The target is the heme response regulator HssR from Bacillota, or possibly a single domain of it. The site is largely helical, with strand and loop residues contributing, and it mixes hydrophobic side chains with charged ones. The binder is a 119-residue nanobody (VHH), numbered sequentially rather than by an antibody scheme.

Target sequence: MILTYKEFSLLACLMENAGRAFTREQLLETVWGYDYEGGTRTVDVHVQTLRTKLGESGRFIETVRGVGYRFGE

Starting nanobody: QVQLQESGGGLVQAGGSLRLSCAASGSDVFRYFAGWYRQAPGKLRELVAAIFGNGAIGYADSVKGRFTISRDNAKNTVYLQMNSLKAEDTAVYYCNAMTLRSGRLDSYWGQGTQVTVSS

Folding the sequences together gives this model.
Amino acid sequence: MILTYKEFSLLACLMENAGRAFTREQLLETVWGYDYEGGTRTVDVHVQTLRTKLGESGRFIETVRGVGYRFGE
Amino acid sequence: QVQLQESGGGLVQAGGSLRLSCAASGSDVFRYFAGWYRQAPGKLRELVAAIFGNGAIGYADSVKGRFTISRDNAKNTVYLQMNSLKAEDTAVYYCNAMTLRSGRLDSYWGQGTQVTVSS
Repeated sequence: MILTYKEFSLLACLMENAGRAFTREQLLETVWGYDYEGGTRTVDVHVQTLRTKLGESGRFIETVRGVGYRFGE
Repeated sequence: QVQLQESGGGLVQAGGSLRLSCAASGSDVFRYFAGWYRQAPGKLRELVAAIFGNGAIGYADSVKGRFTISRDNAKNTVYLQMNSLKAEDTAVYYCNAMTLRSGRLDSYWGQGTQVTVSS
């Protein structure tokens, strides 16, 4: 039950900026880099995995409809 | 009233080890999350290790394999064992915990403990 490097990097990005909504594009750029060739679906898959791995605490990773994701309530 | 008290920081030679402790006043303070952040002068605060209520653990790539986070529920304390320390690990280390109250995430921080790694 250990997070992968990318799972942790995504989580850390959100937690270090708790309350701030990030677009999927912003998260992809920050965690995977400007030249990553995968699509923004990579972000969605990692968020889903994080929510599962974090159990009860996964609820704090919030979907912001029309925007992306944030860490908060 | 929740309080977090860090201890265990200090001056250590590169390659050495330190163990940080974060003792909490109050029950269930670490129910959802406990983590260690660090902040070096002129840099943004970064999350380096986290442990969640279900036991899930994560580390920043820069510390993976060298740092170990653990929790002792009987002592209401979270630890960070830091081995193979490098000069780049020099920072103030902060303990952080989160609780949920009335649908709102409340965050608690310690005052920080200085870790200095000399060459």

At the start, the nanobody's CDR1 meets target Met15, Glu56, Ser57 and Phe60. CDR2 reaches target Met1, Leu3, Leu11, Lys53, Leu54 and Ser57, while CDR3 covers Met15, Phe60 and Phe71. Framework residues lie against target Tyr5, Phe8, Ala12 and Glu16. All structures and binding outcomes here are computed rather than measured. Each design applies its swaps to the running best, which is initially the starting nanobody.

## Design 1: Tyr32→Met/Phe52→Trp

Binder Tyr32, in CDR1, rests on target Glu56 and Phe60 and makes a backbone hydrogen bond with Ser57. Binder Phe52, in CDR2, sits against target Leu11, Leu54 and Ser57. The pair of swaps likely makes a looser binder than the running best and is dropped. Met32 keeps the tyrosine's contacts, Trp52 additionally reaches target Leu3, and binder Leu47 picks up target Met15. These contacts do not explain the decline, and neither swap can be blamed individually.

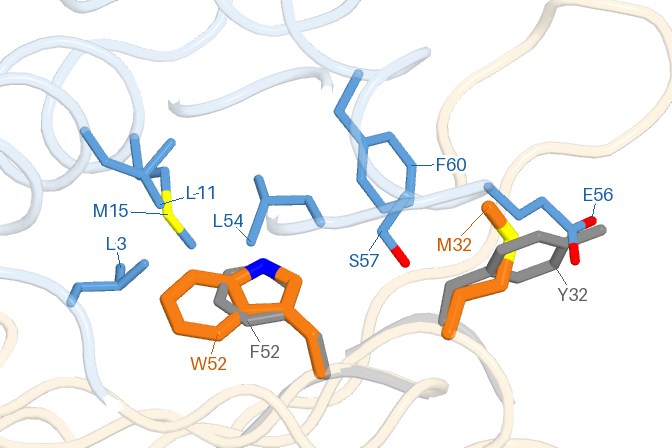
Tyr32→Met/Phe52→Trp near target Leu11, Leu54, Glu56, Ser57 and Phe60, with old side chains gray, new ones orange and target residues blue. Dashes in these pictures mark polar contacts in a single prediction; the text follows the consensus of the predictions, so the two can differ.

## Design 2: Phe52→Leu

This swap replaces the ring lying on target Leu11, Leu54 and Ser57 with a smaller, branched side chain. Grafting it onto the running best is predicted to loosen the grip greatly, and it is discarded. The modelled pose is too uncertain for its contacts to be read. Leucine may be too small to fill the ring's space.

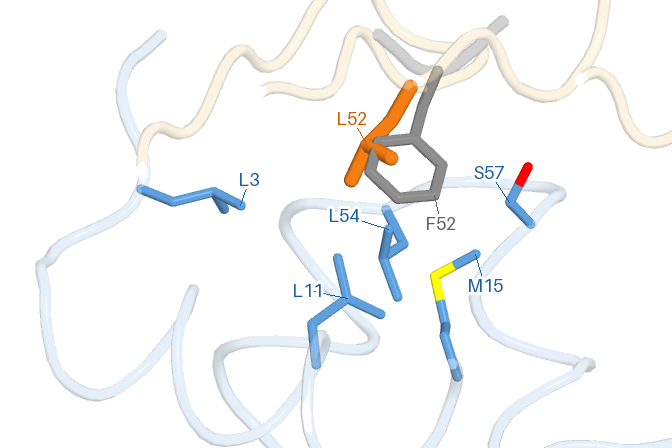
Phe52→Leu beside target Leu3, Leu11, Met15, Leu54 and Ser57.

## Design 3: Gly55→Leu

Binder Gly55, in CDR2, only grazes target Met1. The leucine variant shows sharply reduced predicted binding and is set aside. Leu55 forms a backbone-to-backbone hydrogen bond with target Met1, and binder Phe52 reaches target Met15, but binder Asn54 loses its hydrogen bond to the backbone of target Lys53. A bulky hydrophobic group here may shift the loop.

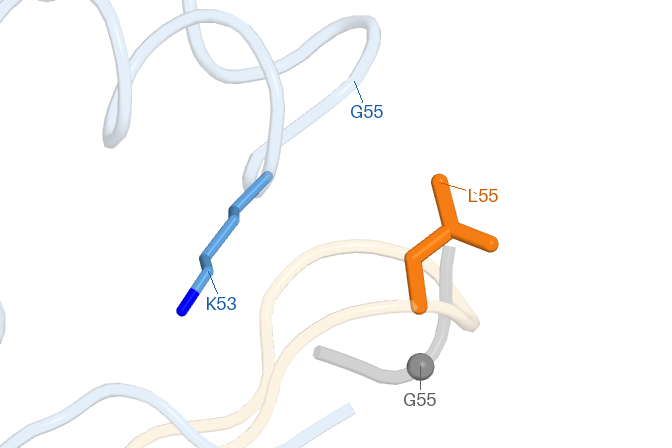
Gly55→Leu in the binder, with target Lys53 and Gly55.

## Design 4: Tyr32→Asn

Binder Tyr32 lays its ring against target Glu56 and Phe60. Asparagine likely makes a tighter binder, and this design becomes the running best. Asn32 hydrogen-bonds to target Glu56 while keeping the Phe60 contact and the backbone bond with Ser57. Elsewhere, binder Ile57 gains target Ile2 and binder Leu100 gains target Arg59. A small amide plausibly suits the acidic neighbor and lets the surrounding loops settle closer.

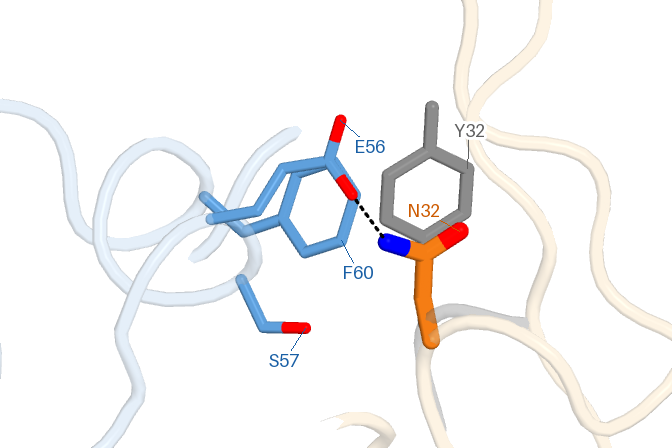
Tyr32→Asn with target Glu56, Ser57 and Phe60.

## Design 5: Leu105→Lys

Binder Leu105, in CDR3, leans on target Phe60 and Phe71. Adding lysine here improves the modelled grip, and the swap is carried forward with Asn32. Lys105 gives up target Phe71 but stays on Phe60, touches Glu73 and forms a salt bridge with Glu62. Lysine probably suits this boundary because its hydrocarbon stem can lie on a ring while its positive tip reaches acidic residues.

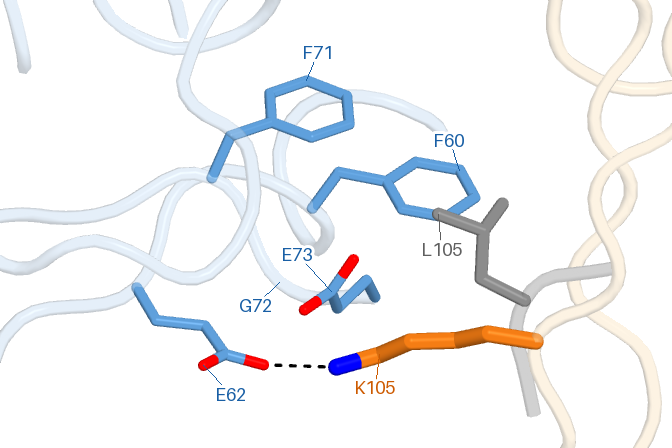
Leu105→Lys among target Phe60, Glu62, Phe71, Gly72 and Glu73.

## Design 6: Phe33→Pro/Ile57→Tyr

Binder Phe33, in CDR1, contacts target Met15. Binder Ile57, in CDR2, touches target Ile2 and pairs its backbone with those of Met1 and Leu3. The double variant shows reduced predicted binding and is not kept. Tyr57 preserves the isoleucine's contacts, whereas Pro33 leaves target Met15 for Ser57 and Phe60. Binder Leu47 gains Met15, but binder Arg31 loses its salt bridge to target Glu56, and Asn32 loses its hydrogen bonds to target Glu56 and Ser57. Proline may distort CDR1, although the swaps are not tested separately.

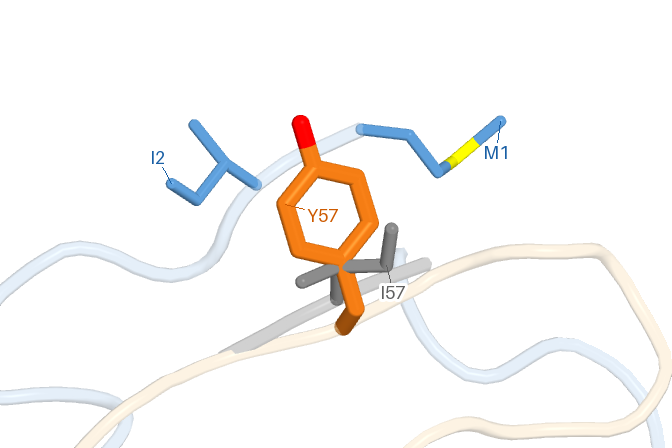
The Ile57→Tyr swap beside target Met1 and Ile2.

## Design 7: Met98→Arg/Thr99→Leu

In CDR3 of the running best, Met98 lies across target Met15, Phe60 and Phe71, while Thr99 just brushes Phe60. Together the swaps likely give a tighter binder, which becomes the running best. Arg98 covers the same residues, and Leu99 remains marginal. Binder Leu47 gains target Met15 and binder Leu100 gains target Glu56, while Arg31 and Asn32 lose their salt bridge and hydrogen bond, respectively, to that glutamate. Arginine could be pairing its positive charge with the aromatic rings, but the gain can only be assigned to both swaps jointly.

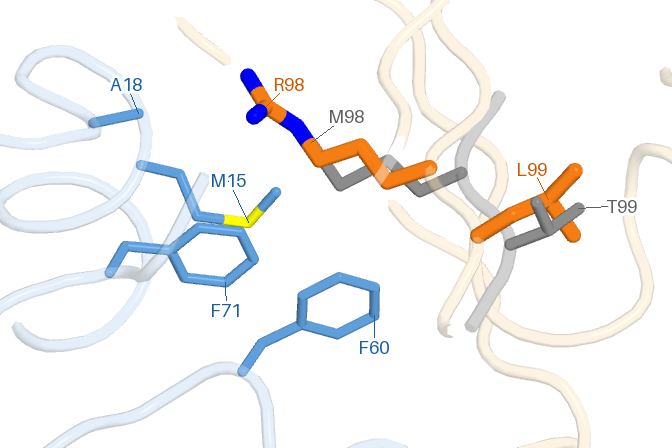
Met98→Arg/Thr99→Leu near target Met15, Ala18, Phe60 and Phe71.

## Design 8: Leu99→Met

Binder Leu99 makes only glancing contact with target Phe60. Grafting methionine onto the running best leaves the predicted grip about the same, so leucine stays. Met99 is equally peripheral, which suggests that its extra flexibility brings no useful surface within reach.

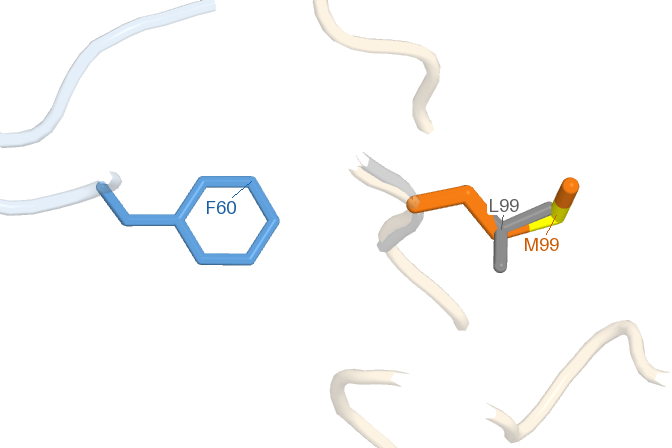
Leu99→Met next to target Phe60.

## Design 9: Gly58→Tyr

Binder Gly58, in CDR2, lies just within reach of target Leu3 and Phe8. The tyrosine variant shows greatly reduced binding in the prediction and is dropped. Tyr58 presses on target Phe8, while framework Leu47 loses target Phe8, Ala12 and its backbone hydrogen bond with Glu16. Binder Asn32 regains its bond to target Glu56, and Phe33 reaches target Phe60 and Phe71. The ring seems to act as a wedge, tilting the framework off the helix.

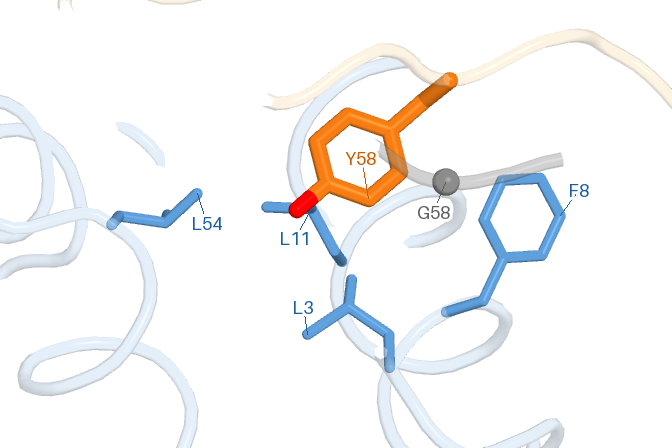
Gly58→Tyr with target Leu3, Phe8, Leu11 and Leu54.

## Design 10: Gly55→Asp

Binder Gly55, at the fringe of target Met1, now receives a short acidic side chain. The result is likely neither tighter nor looser than the running best, and glycine stays. Asp55 also hardly reaches Met1. Glycine is therefore not essential here, and the trouble with leucine may have come from its bulk or hydrophobicity.

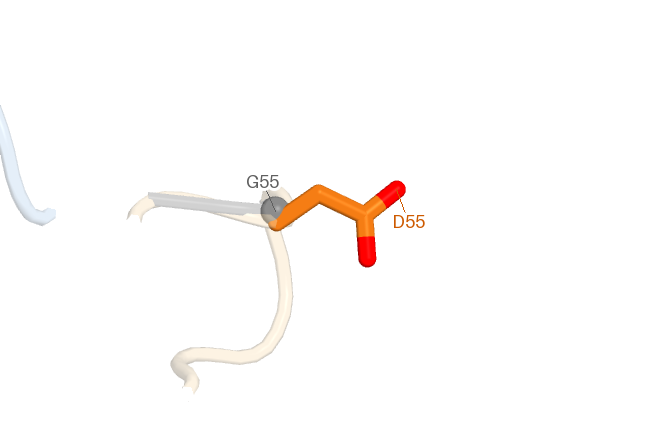
Gly55→Asp, with no target residue near enough to be drawn.

## Design 11: Phe33→Trp/Leu99→Ile

Binder Phe33 rests on target Met15, and binder Leu99 skims target Phe60. Introducing both swaps loosens the computed grip considerably, and neither is kept. The new residues have the same partners as the old, but binder Leu47 loses target Met15. The larger indole might crowd that methionine, though a cost from isoleucine's branching near the backbone cannot be excluded.

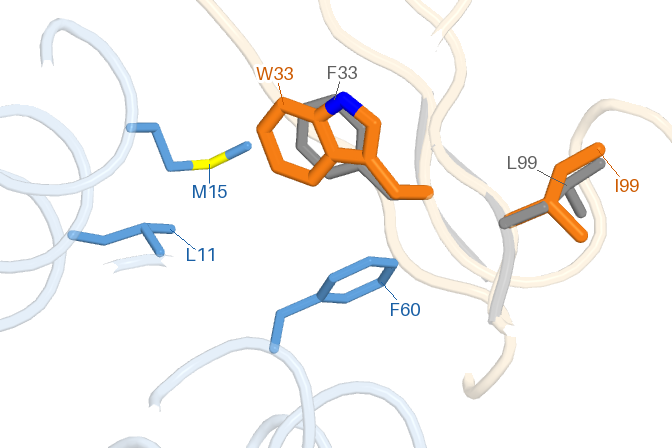
Phe33→Trp/Leu99→Ile near target Leu11, Met15 and Phe60.

## Design 12: Leu99→Ala

This swap trims binder Leu99, which scarcely meets target Phe60, to a methyl group. The variant shows essentially unchanged predicted binding and is not adopted. Ala99 still grazes Phe60, and binder Asn32 gains hydrogen bonds to target Glu56 and Ser57 without evident benefit. The leucine side chain apparently contributes little, which hints that Arg98 mattered more in design 7.

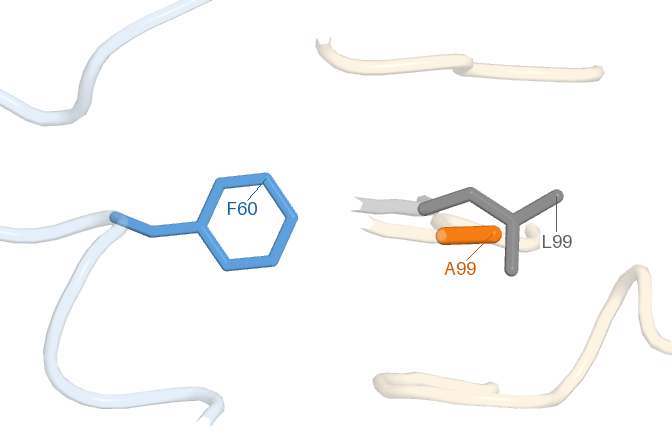
Leu99→Ala next to target Phe60.

## Design 13: Ala56→Val

Binder Ala56, in CDR2, lightly touches target Met1, Lys53 and Leu54. Valine likely makes the binder neither tighter nor looser, so alanine remains. Val56 settles against target Met1 and Leu3, while binder Ile57 loses target Ile2. One small hydrophobic contact seems to be traded for another.

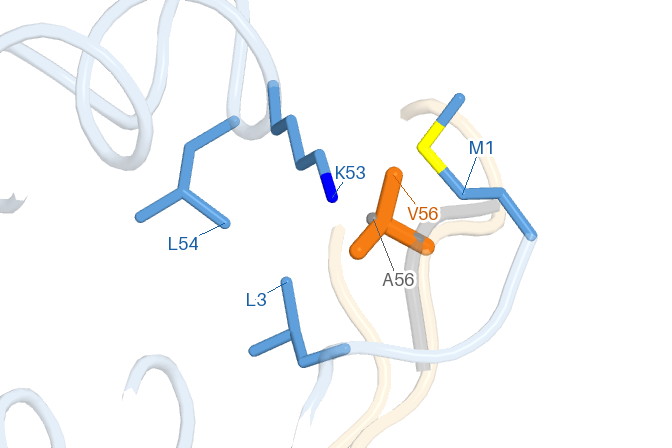
Ala56→Val among target Met1, Leu3, Lys53 and Leu54.

## Design 14: Arg98→Lys

Binder Arg98 spans target Met15, Phe60 and Phe71. Putting lysine in its place leaves the modelled grip much as it was, and arginine is retained. Lys98 touches the same residues. A long side chain with a positive tip appears sufficient, with no special need for arginine's flat guanidinium group.

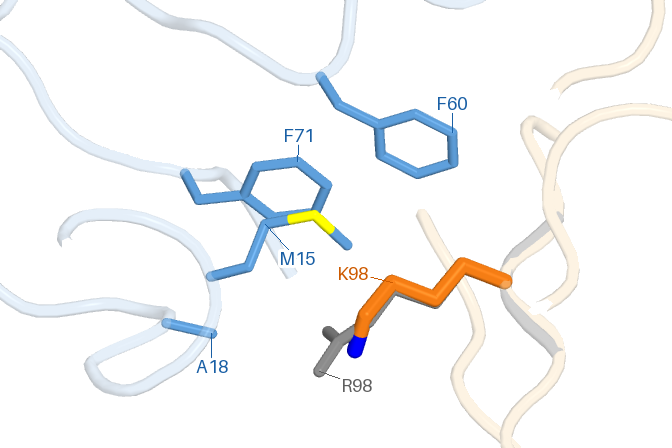
Arg98→Lys with target Met15, Ala18, Phe60 and Phe71.

## Design 15: Gly58→Leu

Binder Gly58, faintly in contact with target Leu3 and Phe8, takes an aliphatic side chain this time. The variant shows much weaker predicted binding and is discarded. Leu58 contacts target Phe8, Leu11 and Met15, binder Phe33 gains target Phe60 and Phe71, and binder Tyr37 hydrogen-bonds to the Met15 backbone. However, binder Leu47 loses target Phe8, and binder Ile57 loses target Ile2 and its backbone bond to Met1. As with tyrosine, added bulk probably pushes established contacts apart.

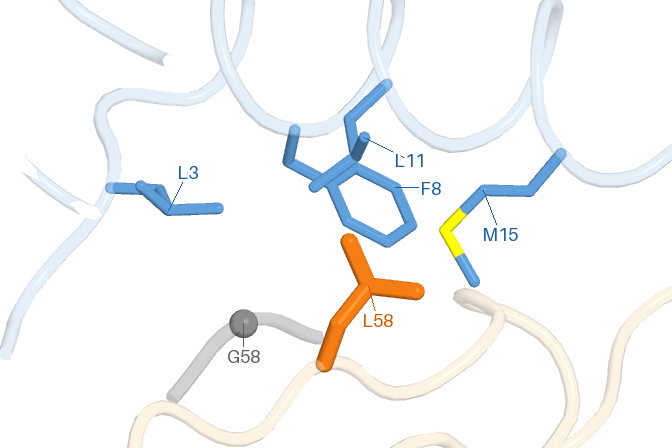
Gly58→Leu against target Leu3, Phe8, Leu11 and Met15.

## Design 16: Phe52→Leu

The swap from design 2 returns on the current running best, where binder Phe52 still sits on target Leu11, Leu54 and Ser57. It likely makes a far looser binder, and phenylalanine stays. Leu52 holds only target Leu54, and binder Leu47 loses target Met15. This supports the idea that leucine cannot span the patch as the ring does.

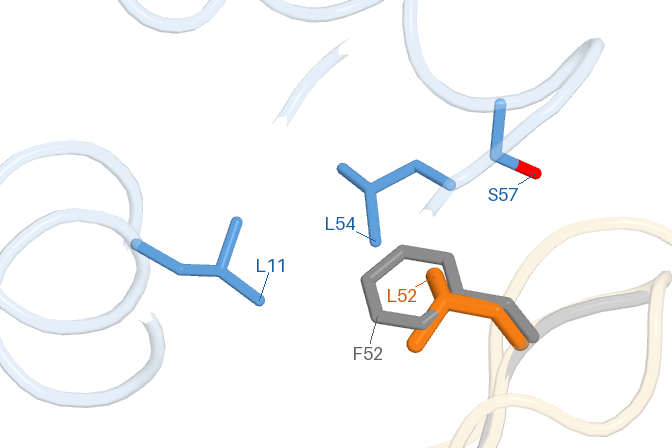
Phe52→Leu beside target Leu11, Leu54 and Ser57.

## Design 17: Ile57→Val

Binder Ile57 touches target Ile2 and shares backbone hydrogen bonds with Met1 and Leu3. Shortening it to valine leaves the expected grip roughly unchanged, and the running best stands. Val57 keeps all these contacts, probably because the pairing relies mainly on the backbone.

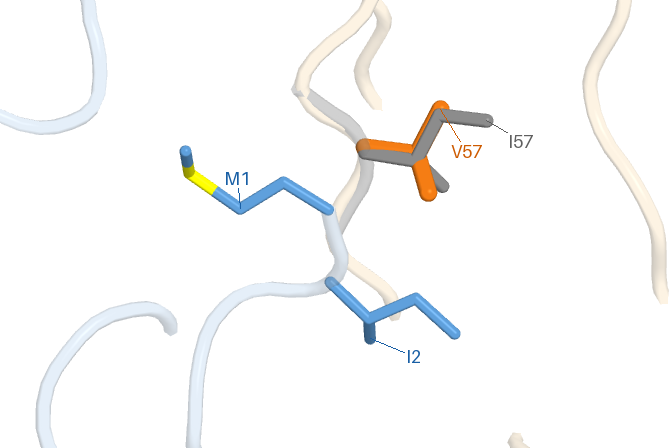
Ile57→Val beside target Met1 and Ile2.

## The final design

The overall best is design 7, carrying Tyr32→Asn/Met98→Arg/Thr99→Leu/Leu105→Lys. It is predicted to bind far better than the starting nanobody, and its interface is modelled with confidence.

Final sequence: QVQLQESGGGLVQAGGSLRLSCAASGSDVFRNFAGWYRQAPGKLRELVAAIFGNGAIGYADSVKGRFTISRDNAKNTVYLQMNSLKAEDTAVYYCNARLLRSGRKDSYWGQGTQVTVSS

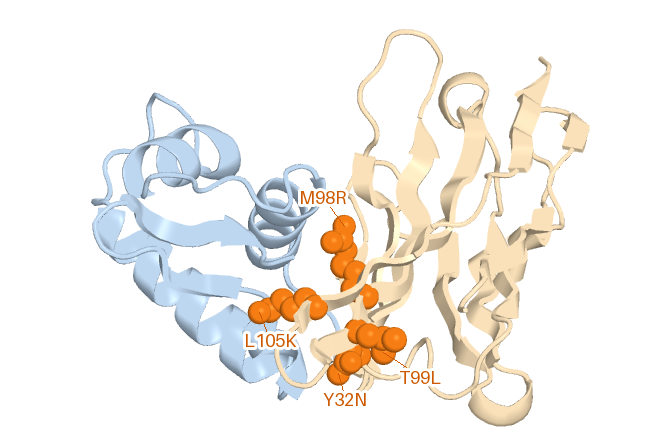
The whole final complex, with the target pale blue, the binder pale orange and side chains that differ from the start as orange spheres.

## What this target wants

The predictions favor long, positively charged side chains around target Phe60. Arginine or lysine at binder position 98 covers target Met15, Phe60 and Phe71, and lysine at 105 reaches target Glu62. Between them, binder Leu100 rests on target Glu56, Arg59 and Phe60. At binder position 32, the small polar asparagine is preferred to tyrosine, although its hydrogen bond to target Glu56 appears dispensable.

They also favor keeping binder Phe52 on target Leu11, Leu54 and Ser57, and, less certainly, Phe33 on Met15. The final model retains framework Leu47 along the helix bearing target Phe8, Asp61 against target Tyr5, and CDR2 hydrogen bonds to the backbones of target Met1, Leu3 and Lys53. There is predicted latitude for aspartate at binder position 55, valine at 56 or 57, and methionine or alanine at 99.

The swaps to avoid, by these predictions, are leucine at binder position 52 or 55 and bulky replacements for Gly58, where added contacts come at the expense of existing ones. Proline or tryptophan at 33 and tryptophan at 52 are also suspect, though each appears only alongside another swap.